# A minibinder against an archaeal Lrp/AsnC family regulator

The target was an Lrp/AsnC family transcriptional regulator from Archaea, possibly a single domain of it.

Target sequence: MPEAFILFKTQPSHEREVYSALDSHSNVAELHVLYGEYDLLARVTAKDSKELTSYLMQDFRQIEGVRDTQTLIAVDY

Starting binder sequence: SAMNVEEFKAMLDRLAKSGLSKTEMIARAVVQLAKAHEAAETGDPQDERDFEKILRLTNEFFRRQGIGKRIDKVITI

The predicted pose of the binder on its target:
């Protein structure tokens, strides 16, 4: 079952709004507030890579206040 | 700014002895891996070599900690 670790850079003053949107998403299994260059880390699960890409492109990157993302694709052993 | 390879190795050594949960160890490692990837996006050959080493070290660390996951690739979208 594929997972992704997604790091978010948010626009100033949108951190709480982005956090709330991510926290409410059923496929976000974990959500961490960060300090430094990135603002948030989400661990996201999906049925397959196609669904994972769909969440990223259609859900996460469409949240108002998301400036940028970096995605680390993880696979099970 | 991104850690160099020696700083990253030292961090992983501390994490292995820390008693932190697997989740916390994953979070700390993937943040630094993403920073190394971002630095390498400028095309500097040294930054690219450092990113590849940090990716390899991350996956070796996950295996030794029994995390059961491997980072396959890092992407910016």
């Amino acid at each position: 079952m594929p997972e992704a670790f997604i790091l978010f850079k948010t626009q100033p003053s949108h951190e709480r709004e982005v956090y709330s949107a991510l926290d409410s998403h059923s496929n976000v299994a974990e959500l961490h507030v960060l300090y430094g260059e990135y603002d948030l880390l989400a661990r996201v699960t999906a049925k397959d890579s196609k669904e994972l890409t769909s969440y990223l492109m259609q859900d996460f990157r469409q949240i108002e206040g998301v400036r940028d993302t970096q995605t680390l694709i993880a696979v099970d052993y | 700014s991104a850690m160099n390879v020696e700083e990253f190795k030292a961090m992983l050594d501390r994490l292995a002895k820390s008693g932190l949960s697997k989740t916390e160890m994953i979070a700390r490692a993937v943040v630094q891996l993403a920073k190394a990837h971002e630095a390498a996006e400028t095309g500097d050959p040294q930054d690219e070599r450092d990113f590849e080493k940090i990716l390899r070290l991350t996956n070796e660390f996950f295996r030794r900690q029994g995390i059961g996951k491997r980072i396959d690739k890092v992407i910016t979208i």

All structures were computed, and each effect came from comparing modelled interfaces rather than from measurement.

## The paired strands and the target's C-terminus

For this binder, Ile75Met was predicted to help binding. Ile75, on the binder's strand, had made a backbone hydrogen bond with target Thr71 and rested against it. Methionine kept both contacts and also reached target Ile73, suggesting that its longer chain covered more of the target's strand, although nearby hydrogen bonds also rearranged. This mutant became the current lead.

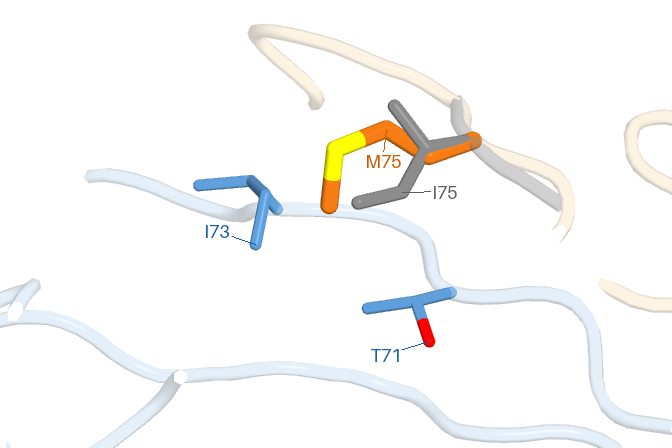
Binder mutation Ile75Met beside target Thr71 and Ile73, with the old side chain in gray, the new one in orange and target residues in blue. Throughout, dashed lines are the polar contacts of just the one model drawn; the discussion ignores those that don't recur across predictions.

The current lead was altered by Ile71Leu, and its predicted grip on the target was greatly loosened. Leucine retained this strand position's contacts with target Phe5 and Leu72 and added Ala74, so the packing did not explain the loss. Isoleucine's β-branched shape, which favors strands, may have mattered.

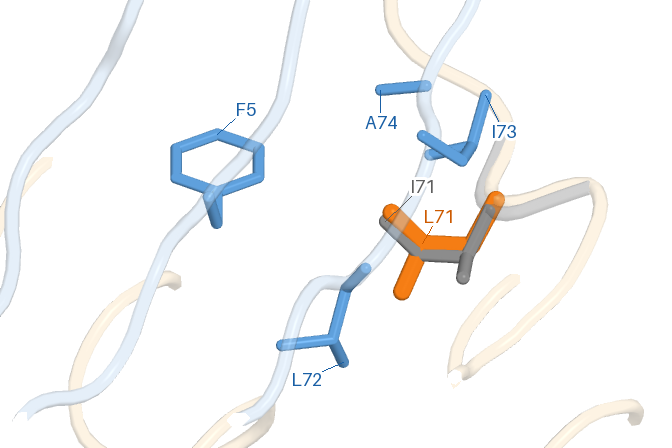
Binder mutation Ile71Leu with target Phe5, Leu72, Ile73 and Ala74.

For Arg63Leu, in the binder's third helix, the computed verdict was neutral. Both side chains lay against target Tyr77, a contact that apparently needed no positive charge. The current lead kept arginine.

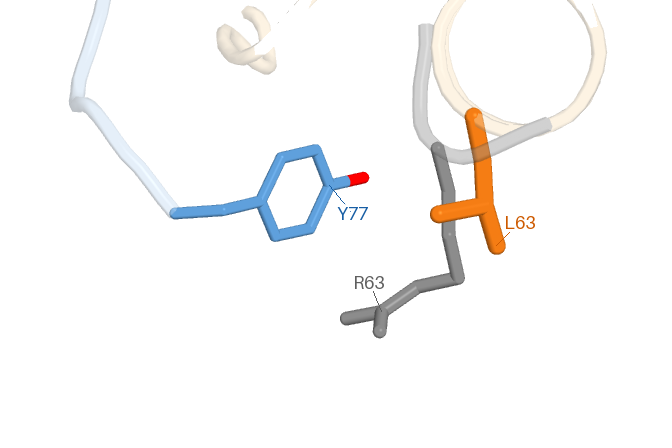
Binder mutation Arg63Leu next to target Tyr77.

Together, the strand mutations Lys69Glu and Arg70Asn were predicted to hinder binding severely. Lys69 had formed a salt bridge with target Glu3, whereas glutamate put a negative charge near both Glu3 and Asp76. Asn70 kept the backbone bond to target Val75 and hydrogen-bonded to Tyr77, but gave up arginine's packing against Val75. Binder Gly68 also lost its backbone pairing with target Tyr77. Charge repulsion was a plausible cause, though neither mutation was tested alone.

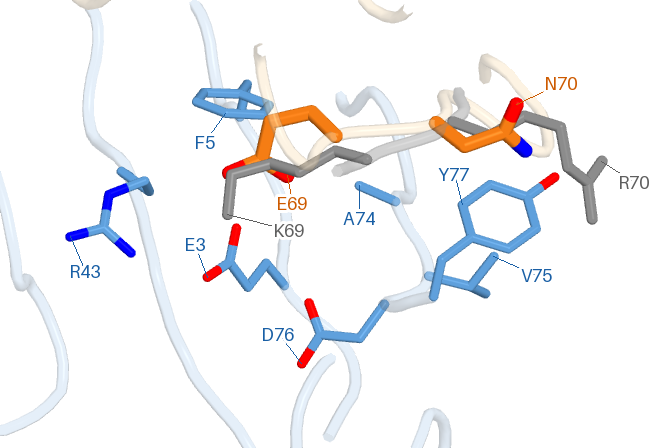
Binder mutations Lys69Glu and Arg70Asn among target Glu3, Phe5, Arg43, Val75, Asp76 and Tyr77.

Altering the binder by Met75Asp loosened its modelled hold. The backbone bond to target Thr71 survived, but side-chain contact with Thr71 and Ile73 disappeared, as did hydrogen bonds from binder His37 and Thr76 to target Gln70. Aspartate, short, charged and poorly suited to strands, probably could not cover this surface as methionine had.

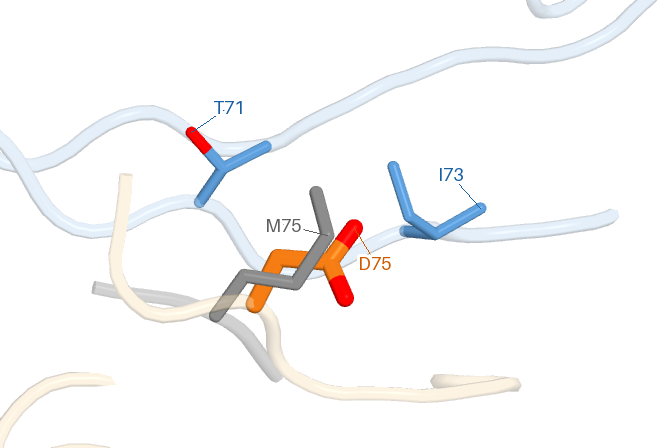
Binder mutation Met75Asp beside target Thr71 and Ile73.

## The second helix over the target's sheet

For Val30Leu with Lys35Leu, both in the binder's second helix, the computed verdict was a gain. Position 30 stayed against target Leu72 and exchanged Leu41 for Phe5. Position 35 remained on target Glu37 and added Tyr38, while binder Val31 came to touch target Leu7. Each leucine thus met an aromatic ring, which may have buried more nonpolar surface, but their contributions could not be separated. Both joined Met75 in the current lead.

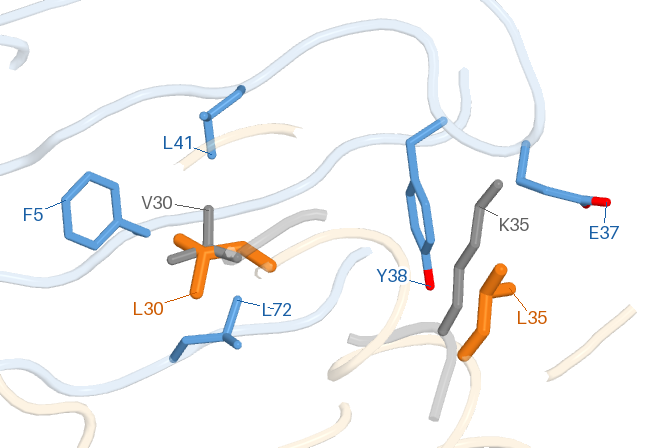
Binder mutations Val30Leu and Lys35Leu with target Phe5, Glu37, Tyr38, Leu41 and Leu72.

## The binder's strand and N-terminus

In this background, Met75Gln was predicted to be binding-neutral. Glutamine preserved the backbone bond to target Thr71 and leaned on Met57 in place of Thr71 and Ile73. Set beside isoleucine and aspartate, it suggested that a long, uncharged side chain suited the position even with a polar tip. Methionine was retained.

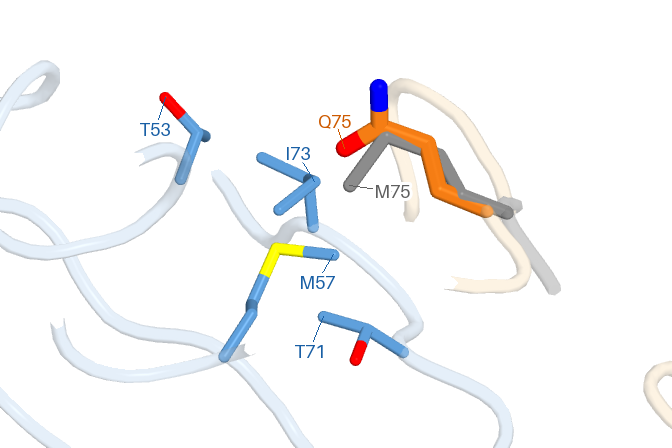
Binder mutation Met75Gln near target Thr53, Met57, Thr71 and Ile73.

The binder's strand was altered by Lys73Ser, and its expected grip stayed about as it was. Serine lost lysine's side-chain contact with target Ile73 but maintained the backbone hydrogen bond, and binder Asp72 now lay against that isoleucine. The main chain seemed to do the important work here. The mutation was not carried forward.

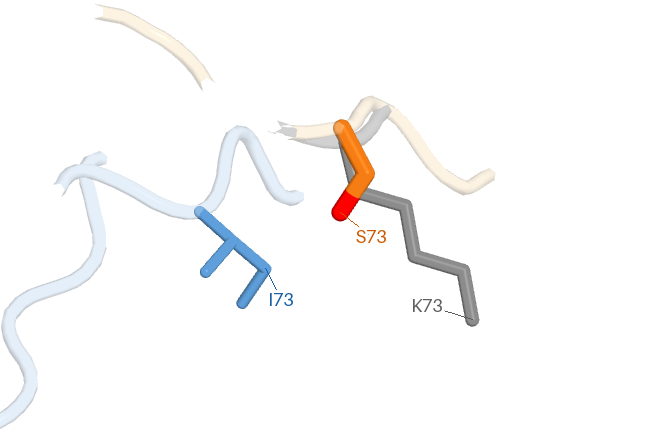
Binder mutation Lys73Ser next to target Ile73.

For Ser1Pro, the prediction was neutral. Serine and proline alike only grazed target Glu37 from the binder's N-terminal loop, leaving little interaction to gain or lose. Ser1 remained.

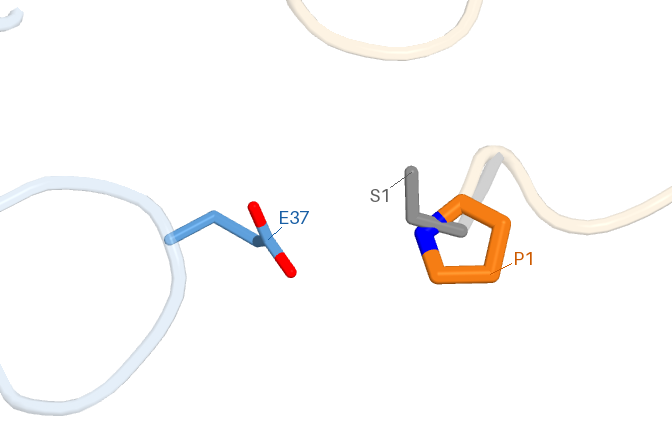
Binder mutation Ser1Pro near target Glu37.

Val74Asn was predicted to hinder binding greatly. Valine had sat against target Leu72, while asparagine found no lasting partner. The flanking binder residues, Lys73 and Met75, also lost their backbone bonds to target Ile73 and Thr71. A nonpolar, β-branched side chain here probably both covered Leu72 and held the strand in position for pairing.

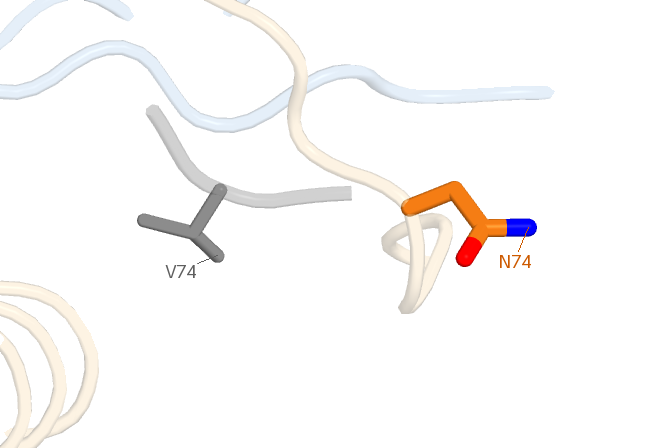
Binder mutation Val74Asn, with the old binder laid onto the new pose and no target residue close enough to be drawn.

Ile71Leu was introduced again, now alongside Leu30 and Leu35, and the modelled grip was loosened. Leucine kept the contact with target Leu72 and once more added Ala74. Farther along, binder Met75 stopped packing against target Thr71, and binder Ile77 lost backbone hydrogen bonds to target Thr69 and Thr71. Losses in two backgrounds suggested that position 71 depended on shape as well as hydrophobicity.

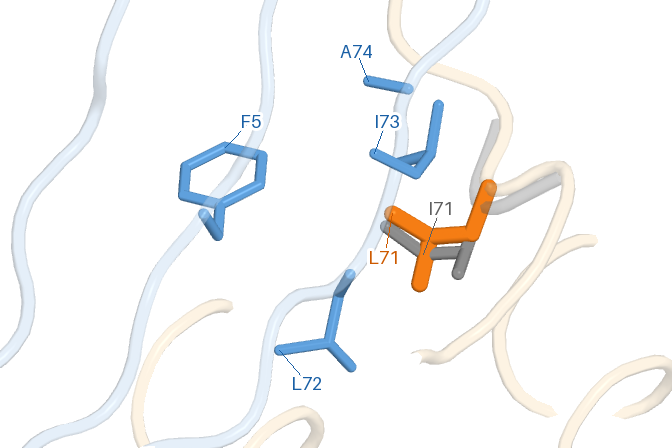
Binder mutation Ile71Leu among target Phe5, Leu72, Ile73 and Ala74.

## Charged contacts on the helix and strand

For Glu38Gln, in the second helix, the computed verdict was neutral. Glutamate had made a salt bridge with target Lys9 and a hydrogen bond to Tyr38, but had also lain near the like charge of Asp68. Glutamine merely brushed target Tyr38 and Gln70. Relief of repulsion may have offset the lost bonds, or they may have contributed little. Glu38 was kept.

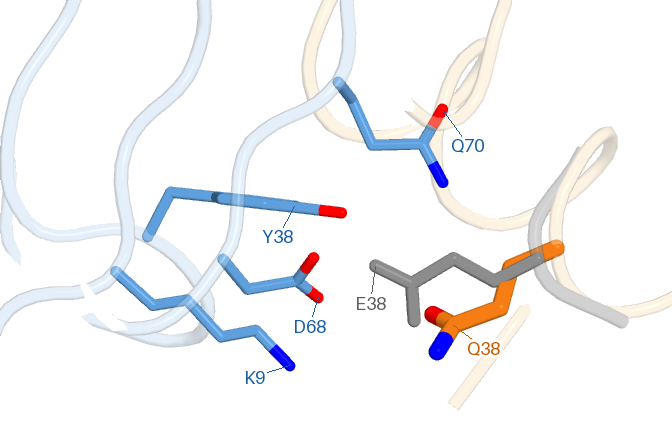
Binder mutation Glu38Gln with target Lys9, Tyr38, Asp68 and Gln70.

On the strand, Lys69Ile was predicted to be binding-neutral. Isoleucine remained against target Phe5, while the salt bridges to Glu3 and Asp76 vanished along with an unfavorable approach to Arg43. The bridges therefore appeared dispensable, and the earlier loss with Lys69Glu and Arg70Asn more likely reflected the added negative charge, the change at position 70, or both. Lys69 stayed in the current lead.

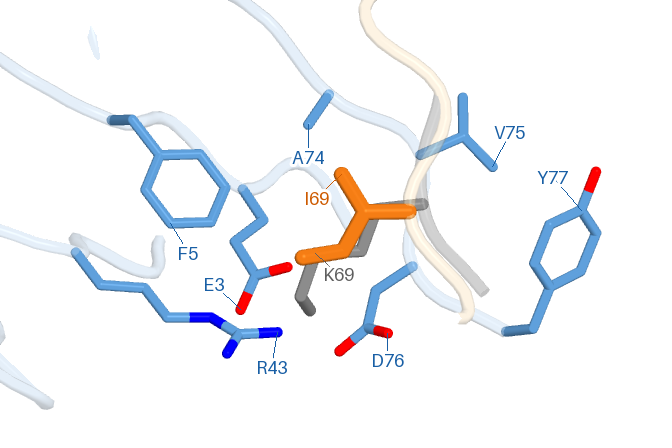
Binder mutation Lys69Ile amid target residues including Glu3, Phe5, Arg43 and Asp76.

## Along the second and third helices

The binder was altered by Ala27Ile, and its predicted grip was tightened. From the second helix, alanine had scarcely reached target Leu34 and Leu41. Isoleucine settled against target His32, which binder Thr23 ceased to touch. The larger nonpolar side chain probably filled space that alanine had left open, though binder Val31 lost contact with target Leu7 and binder Lys69 lost its bridge to target Asp76. This mutant became the current lead.

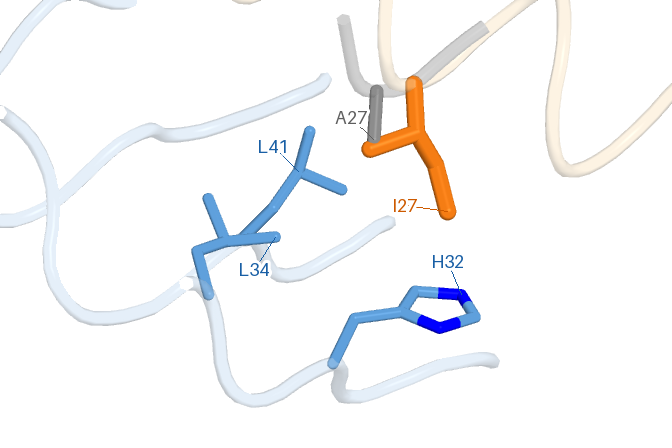
Binder mutation Ala27Ile beside target His32, Leu34 and Leu41.

For Arg64Glu, the modelled result was neutral. Neither residue made a persistent contact with the target from this third-helix position, which probably explained why even a charge reversal was tolerated. The current lead was unchanged.

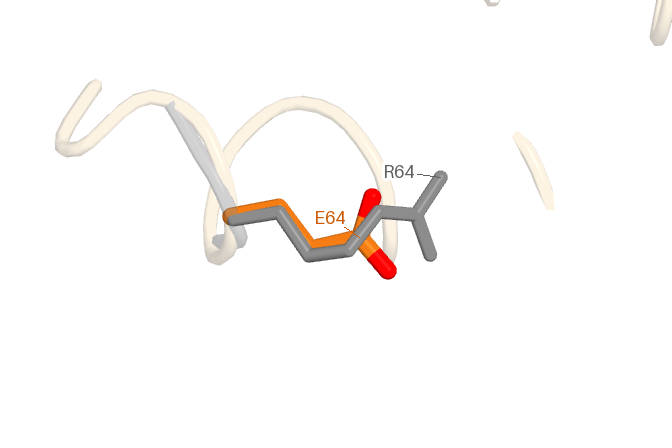
Binder mutation Arg64Glu, with no target residue near enough to be shown.

At the neighboring position, Arg63Val was expected to make little difference to binding. Valine touched target Tyr77, as arginine and leucine had. That tyrosine gained backbone hydrogen bonds from binder Phe62 and Gly68 and lost its packing with binder Arg70. Side chains of quite different lengths thus seemed adequate, and Arg63 was retained.

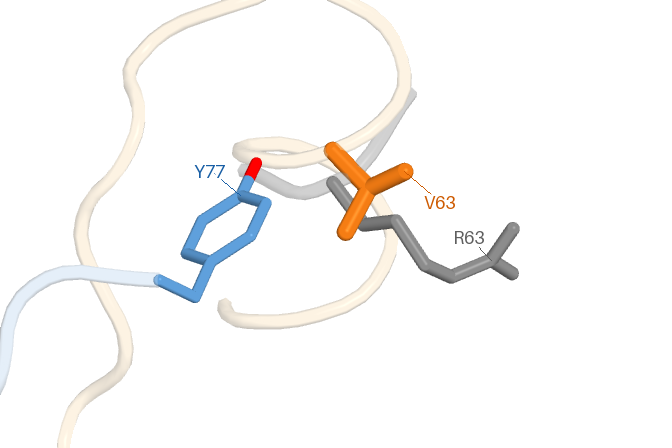
Binder mutation Arg63Val next to target Tyr77.

## Around target Leu72 and Gln70

When the binder was altered by Ser1Tyr and Leu33Lys, its predicted hold was greatly weakened. Ser1 had made a backbone hydrogen bond to target Glu37, and Leu33, in the second helix, had rested on target Leu72. The mutant could not be placed reliably on the target, so its contacts were unknown. Because position 1 had tolerated proline, a charge forced against Leu72 was the likelier cause, but neither mutation was isolated.

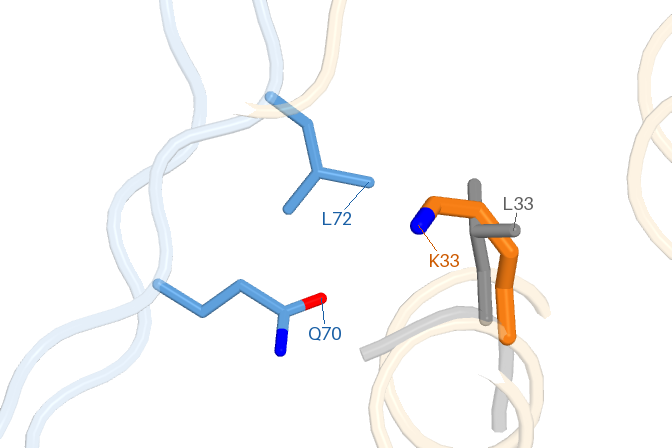
Binder mutation Leu33Lys with target Gln70 and Leu72.

For Ile71Gln, the computed verdict was a large loss. In the current lead, isoleucine lay against target Leu72 and Ala74, whereas glutamine only skimmed Asp76. The binder shifted on the target, separating its Ala34 from target Gln70 and its Arg63 from target Tyr77. Together with the leucine mutants, this suggested that Ile71 seated the strand through both its shape and its nonpolar character.

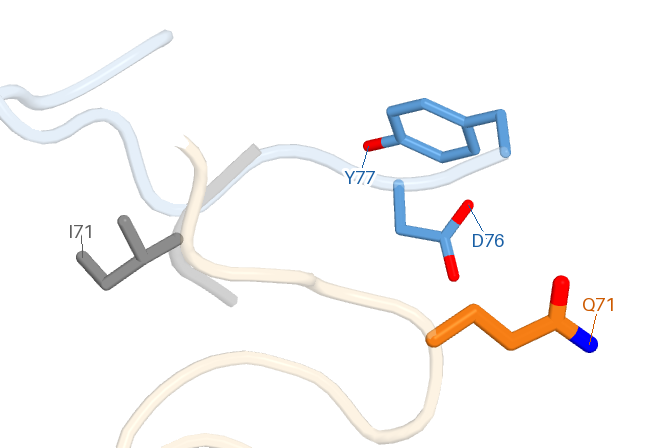
Binder mutation Ile71Gln near target Asp76 and Tyr77, with the old binder laid onto the new pose.

In the second helix, Ala34Glu was predicted to hinder binding. Glutamate touched target Leu7, Tyr38 and Gln70, just as alanine had, but neighboring contacts suffered. Binder Leu30 left target Leu72, binder Leu35 left target Tyr38, and binder His37 lost its hydrogen bond to target Gln70. The larger, charged side chain probably fitted poorly where the helix approached the target closely.

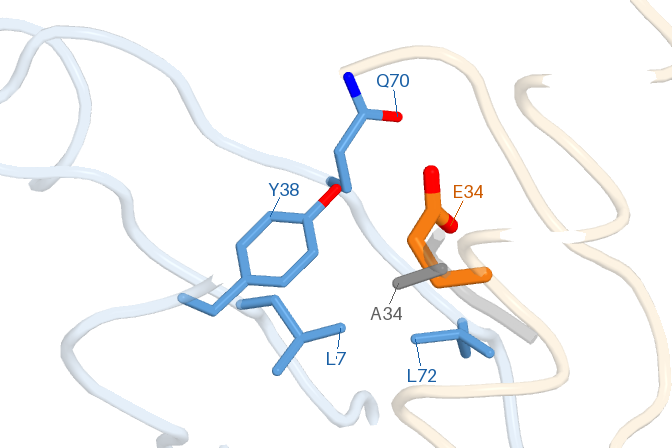
Binder mutation Ala34Glu among target Leu7, Tyr38, Gln70 and Leu72.

## The interface as a whole

The best design carried Ala27Ile, Val30Leu, Lys35Leu and Ile75Met. It was predicted to bind far better than the starting binder, and its interface was modelled with confidence.

Final binder sequence: SAMNVEEFKAMLDRLAKSGLSKTEMIIRALVQLALAHEAAETGDPQDERDFEKILRLTNEFFRRQGIGKRIDKVMTI

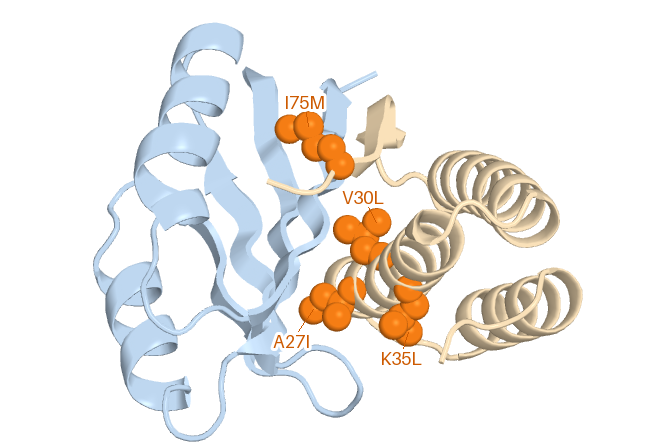
The final complex, with the target in pale blue, the binder in pale orange and the side chains that differ from the start as orange spheres.

The predictions favored a binder that paired its strand with the target's backbone from Thr71 to Tyr77 and laid a nonpolar helical face over target Phe5, Leu7 and Leu72. On the binder's strand, they favored β-branched, hydrophobic Ile71 and Val74 against target Leu72, and a long, uncharged residue such as methionine or glutamine at 75. On the second helix, they favored isoleucine at 27 against target His32, leucines at 30 and 35 as a pair, a small residue at 34 and probably a hydrophobic one at 33.

Binder positions 63, 64 and 73 tolerated the substitutions tried, and the salt bridges from 38 or 69 could be given up at little predicted cost. The changes to avoid were polar residues at 71 or 74, leucine at 71, and acidic residues at 34 or 75. On the weaker evidence of double mutants, the predictions also argued against lysine at 33 and against glutamate at 69 combined with asparagine at 70.